# Substitutions in a minibinder against an actinomycete DUF779 protein

The target is a DUF779 domain-containing protein from Actinomycetes.

Target sequence: MDPRPLTPRERAVLDALLDSTDGTLRSQAAGVRVVGTCGCGCPSIDFEPGYGLGMTVRADAVVRGTPAGLFLYSVKDQRRGEVLGGIEWDSVEDTDPPEFPSPDLLDIPPRR

Starting binder sequence: KSRFEVERMASRLEAIVEVYANRFGTEIDEDVEEFFRLFRAGKIDSREVMKRKAEKHLKNFIDSLKKLLLKKYVRWKAQ

Predicted structure:
């Protein structure tokens, strides 16, 4: 797909997840674009330049009161090292929401 | 699917396993490891993945994780 800006909801969720990370990934937040989505209707997004290998979980959130969650991951980029890779929606249910929930509904435990 | 695409999807599924296990405070079992061996070999069969049963106290966790992995796999394969 052609790169697009993050929606306000995607931006809000990314910012909330980054609060639990160090400053290295946080400094990349302003420059990311969405280059991939699930074609199946789930809200997961892939970032440019994060189309690469070596996904590392950087922040993990549970949707309060549900079994659903989402996580921020980074990937290794040959030129830039670790870069923001995307946000993956993880729910066992067959239907998914069309967008991420509000950050107010997320429990985001600290990462080391 | 190219080798890069397979390895990128494997990395994504491994991240999902890590997050799921951390949320429920549970170790990865051999059924999940077998999933990845079969995934990389191009030999995933949904019935076979769900056929083996974990011990009773782990059954719901392992079944849910396997269902999540299959959900992501089927959607990825269809692209």
């Amino acid at each position: 797909m052609d790169p697009r800006p993050l929606t306000p909801r995607e931006r809000a969720v990314l910012d909330a997840l980054l609060d639990s990370t160090d400053g290295t990934l946080r400094s990349q937040a302003a420059g990311v674009r969405v280059v991939g989505t699930c074609g199946c209707g789930c809200p997961s997004i892939d970032f440019e330049p994060g189309y690469g290998l070596g996904m590392t979980v950087r922040a993990d959130a549970v949707v309060r009161g549900t079994p659903a969650g989402l996580f921020l991951y980074s990937v290794k980029d040959q030129r830039r090292g670790e870069v923001l890779g995307g946000i993956e929606w993880d729910s066992v249910e067959d239907t998914d929401p069309p967008e991420f929930p509000s950050p107010d509904l997320l429990d985001i435990p600290p990462r080391r | 699917k190219s080798r890069f695409e397979v390895e990128r999807m494997a990395s994504r599924l491994e991240a999902i396993v890590e997050v799921y296990a951390n949320r429920f405070g549970t170790e990865i079992d051999e059924d999940v490891e077998e999933f990845f061996r079969l995934f990389r070999a191009g030999k995933i069969d949904s019935r076979e993945v769900m056929k083996r049963k974990a011990e009773k106290h782990l059954k719901n966790f392992i079944d849910s994780l396997k269902k999540l992995l299959l959900k992501k796999y089927v959607r990825w394969k269809a692209q």

All structures and binding effects here are predictions from modelled interfaces, not measurements.

## S11E, H57I, L58F and K77M

Binder Ser11, in helix 1, rests against target Met55 and hydrogen-bonds to its backbone. The binder's His57, Leu58 and Lys77 make no lasting target contact.

Together, these substitutions improve predicted engagement, and the variant becomes the parent sequence. Glu11 keeps the Met55 contacts and reaches target Leu53 and the Gly54 backbone. That added reach may help, although the other three substitutions, still without target contacts, could contribute indirectly.

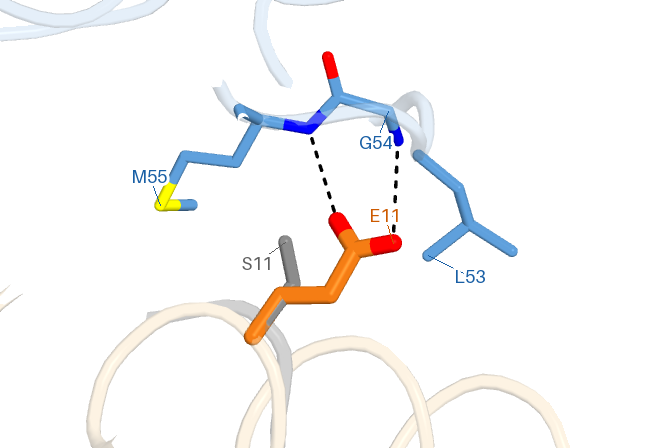
S11E beside target Leu53, Gly54 and Met55, with the old side chain gray, the new one orange and target residues blue. The close-ups each come from a single predicted structure, whose polar contacts are dashed; the discussion ignores those that don't recur across predictions.

## R8H, A15L, S64N and K71H

Binder Arg8 forms a salt bridge with target Asp46 and grips the Gly50–Leu53 stretch, while Ala15 touches target Phe71. In helix 4, Ser64 and Lys71 meet target Val92, and Lys71 also pairs with Asp96.

Predicted affinity is severely compromised. His8 retains only target Tyr51, His71 only a hydrogen bond to Asp96, and Asn64 hardly reaches the target. Leu15 gains hydrophobic neighbors, but shorter, mostly neutral histidines probably cannot replace the lost salt bridges.

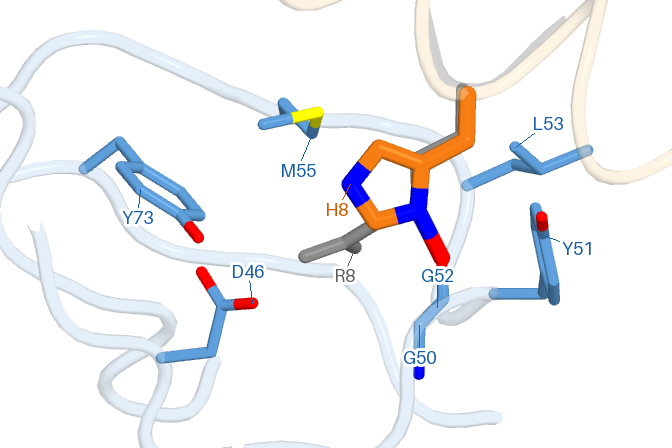
R8H among target residues including Asp46, Tyr51 and Leu53.

## E11I and K72R

Binder Glu11 lies along target Leu53–Met55, bonding to the backbone. Binder Lys72 pairs with target Glu88 and hydrogen-bonds to the Trp89 backbone.

The model shows a large loss in affinity relative to the parent sequence. Arg72 preserves the lysine's interactions, whereas Ile11 touches target Gly52 and Met55 without hydrogen bonding. Losing the polar side chain at 11 is the likelier cause, though neither substitution is tested alone.

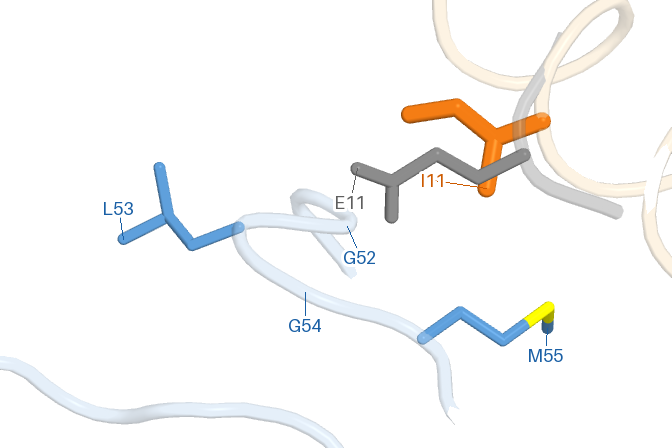
E11I beside target Gly52 through Met55.

## A15G, E18L, R23F and L68E

Binder Ala15 and Glu18 touch target Phe71 and Val57, respectively. Arg23 forms salt bridges with target Asp60 and Asp90, and Leu68 also lies against Asp90.

Predicted binding is sharply down, and the model cannot place the binder reliably. No new contacts can be read, but chemistry suggests that Phe23 forfeits the salt bridges, Glu68 brings negative charge toward target Asp90, and Gly15 loosens the helix.

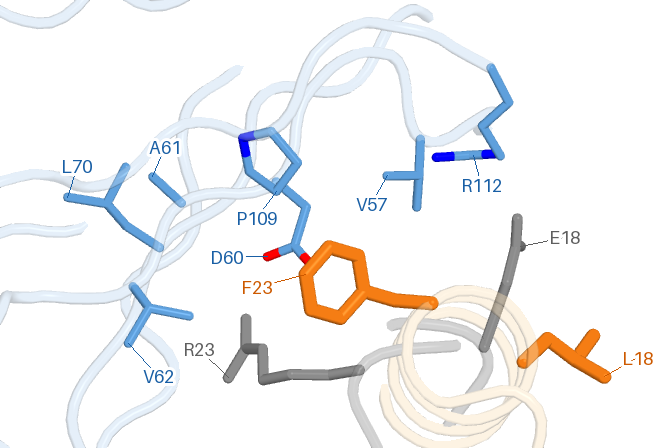
R23F and E18L, laid onto the earlier design's pose, near target Val57, Asp60 and Val62.

## V19T

Binder Val19, in helix 1, nestles against target Val57, Asp60 and Phe71.

This substitution greatly weakens predicted binding. Thr19 keeps only Asp60, and binder Glu18 also loses target Val57. Threonine is about the size of valine, so the likely problem is polarity: a hydroxyl replaces a methyl group at a hydrophobic patch.

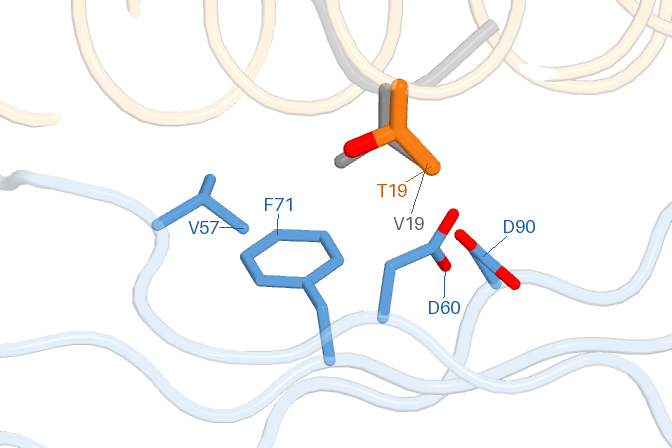
V19T with target Val57, Asp60, Phe71 and Asp90.

## F4Y, R23L, K67A and K72Y

Binder Phe4 covers target Tyr51–Leu53, and Lys67 touches target Val92. Arg23 pairs with the target's Asp60 and Asp90, and Lys72 with its Glu88.

Modelled engagement falls far below that of the parent sequence. Tyr4 keeps only target Leu53, Leu23 keeps only Val62, and Ala67 scarcely reaches Val92. Tyr72 bonds to the target backbone but cannot form a salt bridge. Removing positive charges from this acidic interface plausibly accounts for much of the loss.

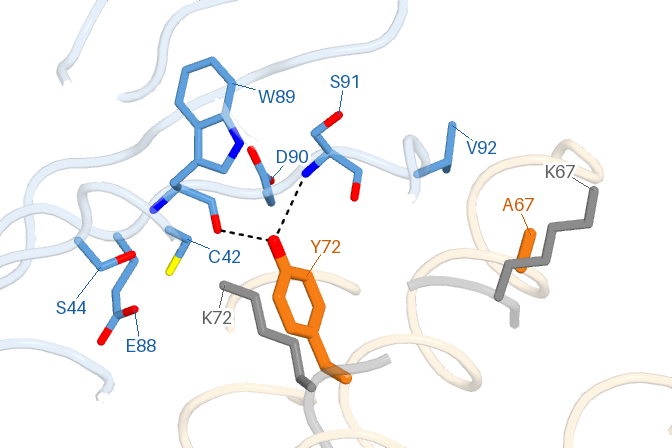
K72Y and K67A near target Glu88 through Val92.

## L68I

Binder Leu68, in helix 4, leans against target Asp90.

Predicted affinity is essentially unaltered, so the parent sequence keeps leucine. Ile68 touches target Ser91 and Val92 as well as Asp90. The site appears to accept either hydrophobic shape, and touching more residues need not mean a better interface.

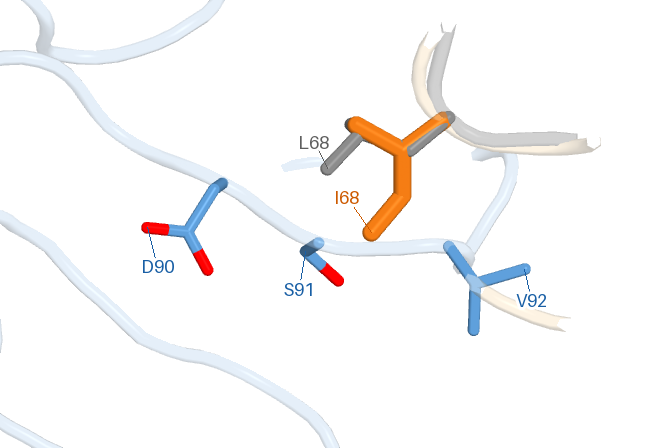
L68I against target Asp90, Ser91 and Val92.

## K67F

Binder Lys67 rests on target Val92.

After K67F, the binder is expected to lose affinity. Phe67 still meets Val92 but finds no new partner, while binder Arg8 and Tyr20 lose hydrogen bonds to the target backbone. The local contacts explain little, although lysine's charge may suit the acidic surroundings better.

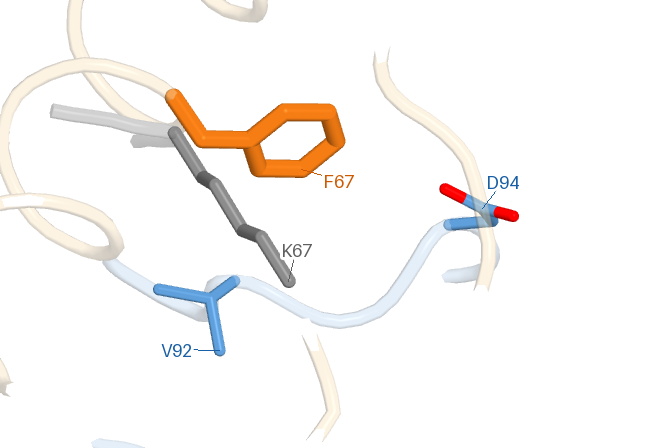
K67F near target Val92 and Asp94.

## R75A

Binder Arg75, late in helix 4, touches target Cys40, hydrogen-bonds to the Asp94 backbone and forms a salt bridge with Asp96.

Predicted binding is up, and Ala75 enters the parent sequence. Alanine keeps only the Cys40 contact, but binder Lys71 now reaches Cys40 too, and Leu68 gains target Val92. A small, helix-favoring residue may let the helix seat better. With Lys71 already pairing with Asp96, the arginine's salt bridge seems dispensable.

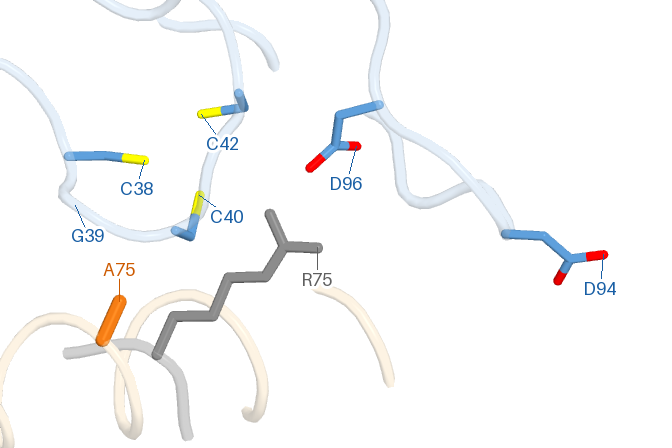
R75A near target Cys40, Asp94 and Asp96.

## V6L and E11D

Binder Val6 has no consistent target partner. Glu11 touches target Leu53 and Met55 and hydrogen-bonds to the Gly54 and Met55 backbone.

The pair strengthens predicted binding, and both substitutions are carried forward. Asp11 keeps the Gly54 hydrogen bond and touches Met55, while binder Arg12 regains contact with target Glu88. The shorter acid may fit this loop more neatly, but Leu6, though still off the interface, could help by stabilizing helix 1.

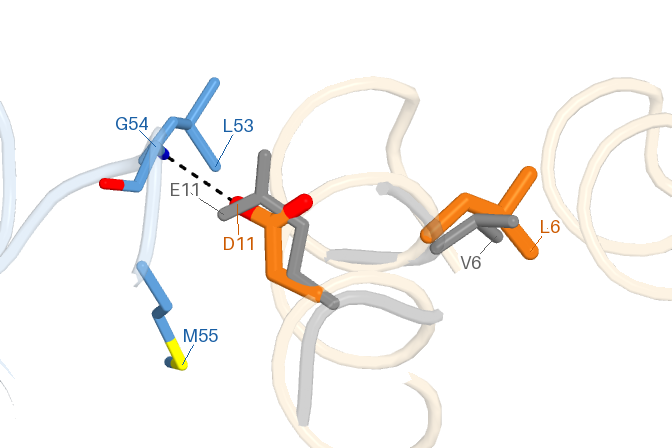
The E11D and V6L variant near target Leu53, Gly54 and Met55.

## D11E, G42R, V49T and A75R

Binder Asp11 engages target Gly54 and Met55, and Ala75 touches target Cys40. The binder's Gly42, in a loop, and Val49, in helix 3, make no regular target contact.

Predicted engagement is reduced relative to the parent sequence. Glu11 and Arg75 recover their earlier contacts, but binder Arg8 and Arg12 both lose target Met55. The result fits a preference for Asp11 and Ala75, although Arg42 and Thr49, still off the interface, might disturb the fold.

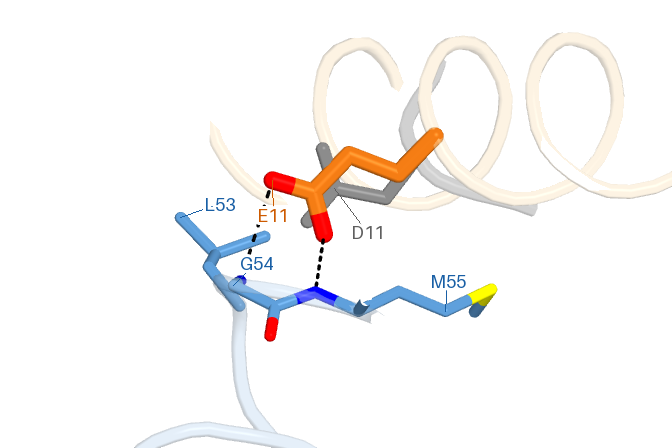
D11E alongside target Leu53, Gly54 and Met55.

## F4I

Binder Phe4, near the start of helix 1, spreads over target Tyr51, Gly52 and Leu53.

Modelled affinity is compromised. Ile4 reaches only Tyr51, and binder Glu7 and Arg8 also lose target Leu53. A broad ring probably covers this loop better than a branched aliphatic group. Aromaticity alone may not suffice, since Tyr4 also covered less of it.

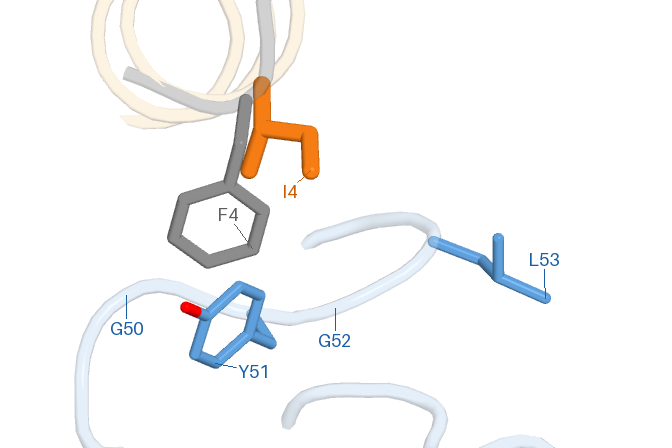
F4I beside target Gly50 through Leu53.

## K71E

Binder Lys71 touches target Cys40 and forms a salt bridge with Asp96.

The binder now shows a large predicted loss in affinity. Glu71 holds no stable contact with the target, and binder Lys67 slips off target Val92. Charge reversal most likely turns attraction into repulsion near the target's Glu93 and Asp96.

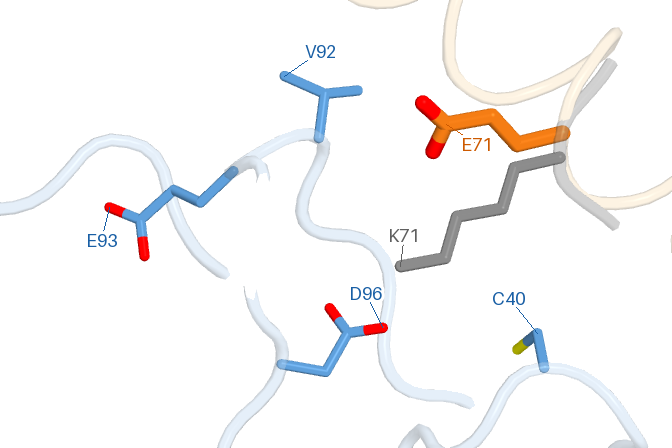
K71E near target Cys40, Val92, Glu93 and Asp96.

## A75G

The methyl group of binder Ala75 sits against target Cys40.

Computed binding is down. Gly75 only grazes target Gly39 and Cys40, and new contacts from binder Gln79 apparently fail to compensate. Glycine removes the methyl group and tends to destabilize helices, which suggests why alanine outperforms both it and the much larger arginine.

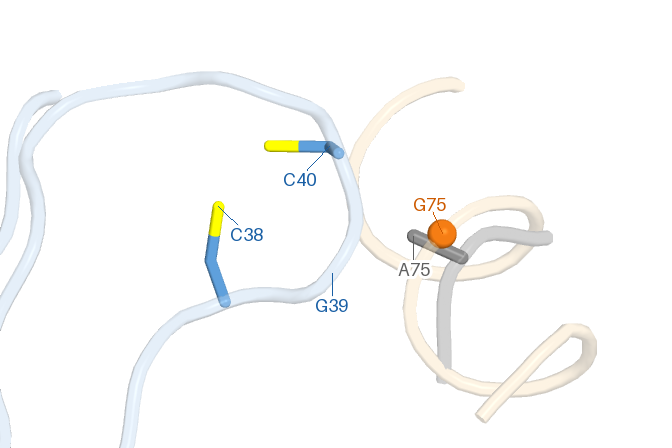
A75G beside target Cys38, Gly39 and Cys40.

## F4S, R8N, I16Q and L68E

Binder Phe4 and Arg8 hold the target's Tyr51–Leu53 loop, with Arg8 also bonding to Asp46 and Tyr73. Ile16 touches target Phe71 and Glu88, and Leu68 touches Asp90 and Val92.

These substitutions greatly weaken predicted binding, leaving no trustworthy bound arrangement. They probably strip away hydrophobic contact and a salt bridge at once. Glu68 also appeared in the earlier variant that could not be placed, but it is never tested alone.

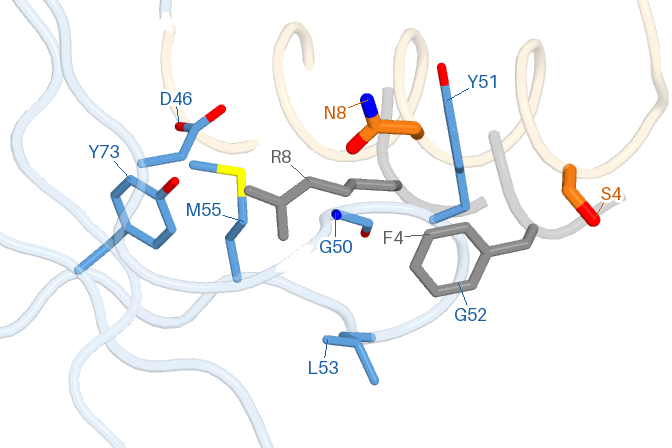
R8N and F4S near target Asp46, Tyr51, Leu53 and Tyr73.

## A15G and K71M

Binder Ala15 touches target Phe71, while binder Lys71 engages target Cys40 and Asp96.

Predicted engagement is far below that of the parent sequence. Gly15 and Met71 merely brush the target, and binder Phe4 loses part of its loop contact. Methionine approximates lysine's length without its charge, so the missing salt bridge probably matters, though glycine's flexibility could contribute.

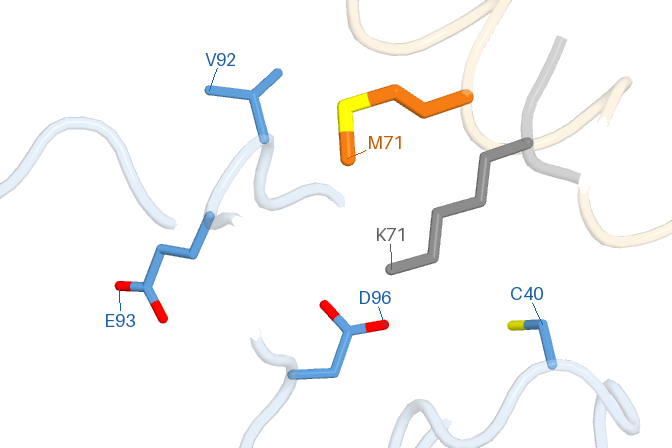
K71M near target Cys40, Val92, Glu93 and Asp96.

## The best design

The best design is the parent sequence reached with V6L and E11D. It carries V6L, S11D, H57I, L58F, R75A and K77M relative to the start, and is predicted to bind far better, with a confidently modelled interface.

Final binder sequence: KSRFELERMADRLEAIVEVYANRFGTEIDEDVEEFFRLFRAGKIDSREVMKRKAEKIFKNFIDSLKKLLLKKYVAWMAQ

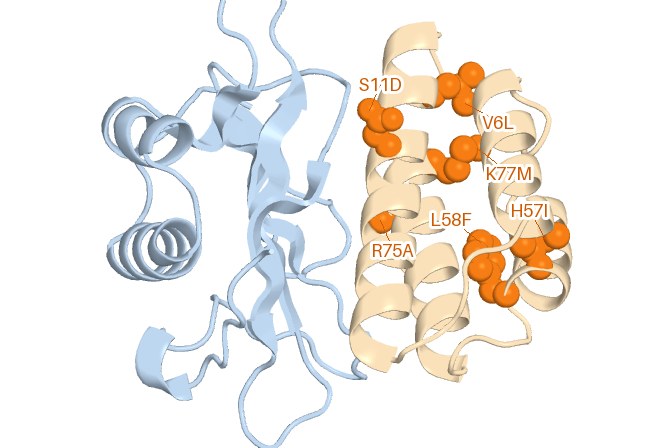
The final complex, with the target pale blue, the binder pale orange and side chains that differ from the start as orange spheres.

## What this target wants from a binder

The predictions favor two helices that set positive charges against the target's acids. Binder Arg8 pairs with target Asp46, Arg12 with Asp46 and Glu88, Arg23 with Asp90, Lys71 with Asp96, and Lys72 with Glu88. Only Lys71 among these is tested alone, and Arg12 is never substituted.

They also favor closely fitted hydrophobic groups: binder Phe4 over the target's Tyr51–Leu53 loop, Val19 on target Val57 and Phe71, and Ala15 and Ile16 beside that same ring. Along helix 4, leucine or isoleucine suits position 68, lysine is preferred to phenylalanine at 67, and alanine fits best at 75, against target Cys40. Position 11 appears to want an acid, probably aspartate, that can hydrogen-bond to the target's Gly54 backbone.

The clearest things to avoid are negative charge at binder position 71, a hydroxyl at 19, isoleucine at 4 and glycine at 75. Combined substitutions also argue, less directly, against glycine at 15, glutamate at 68 and removing the basic residues at 8, 23 and 72.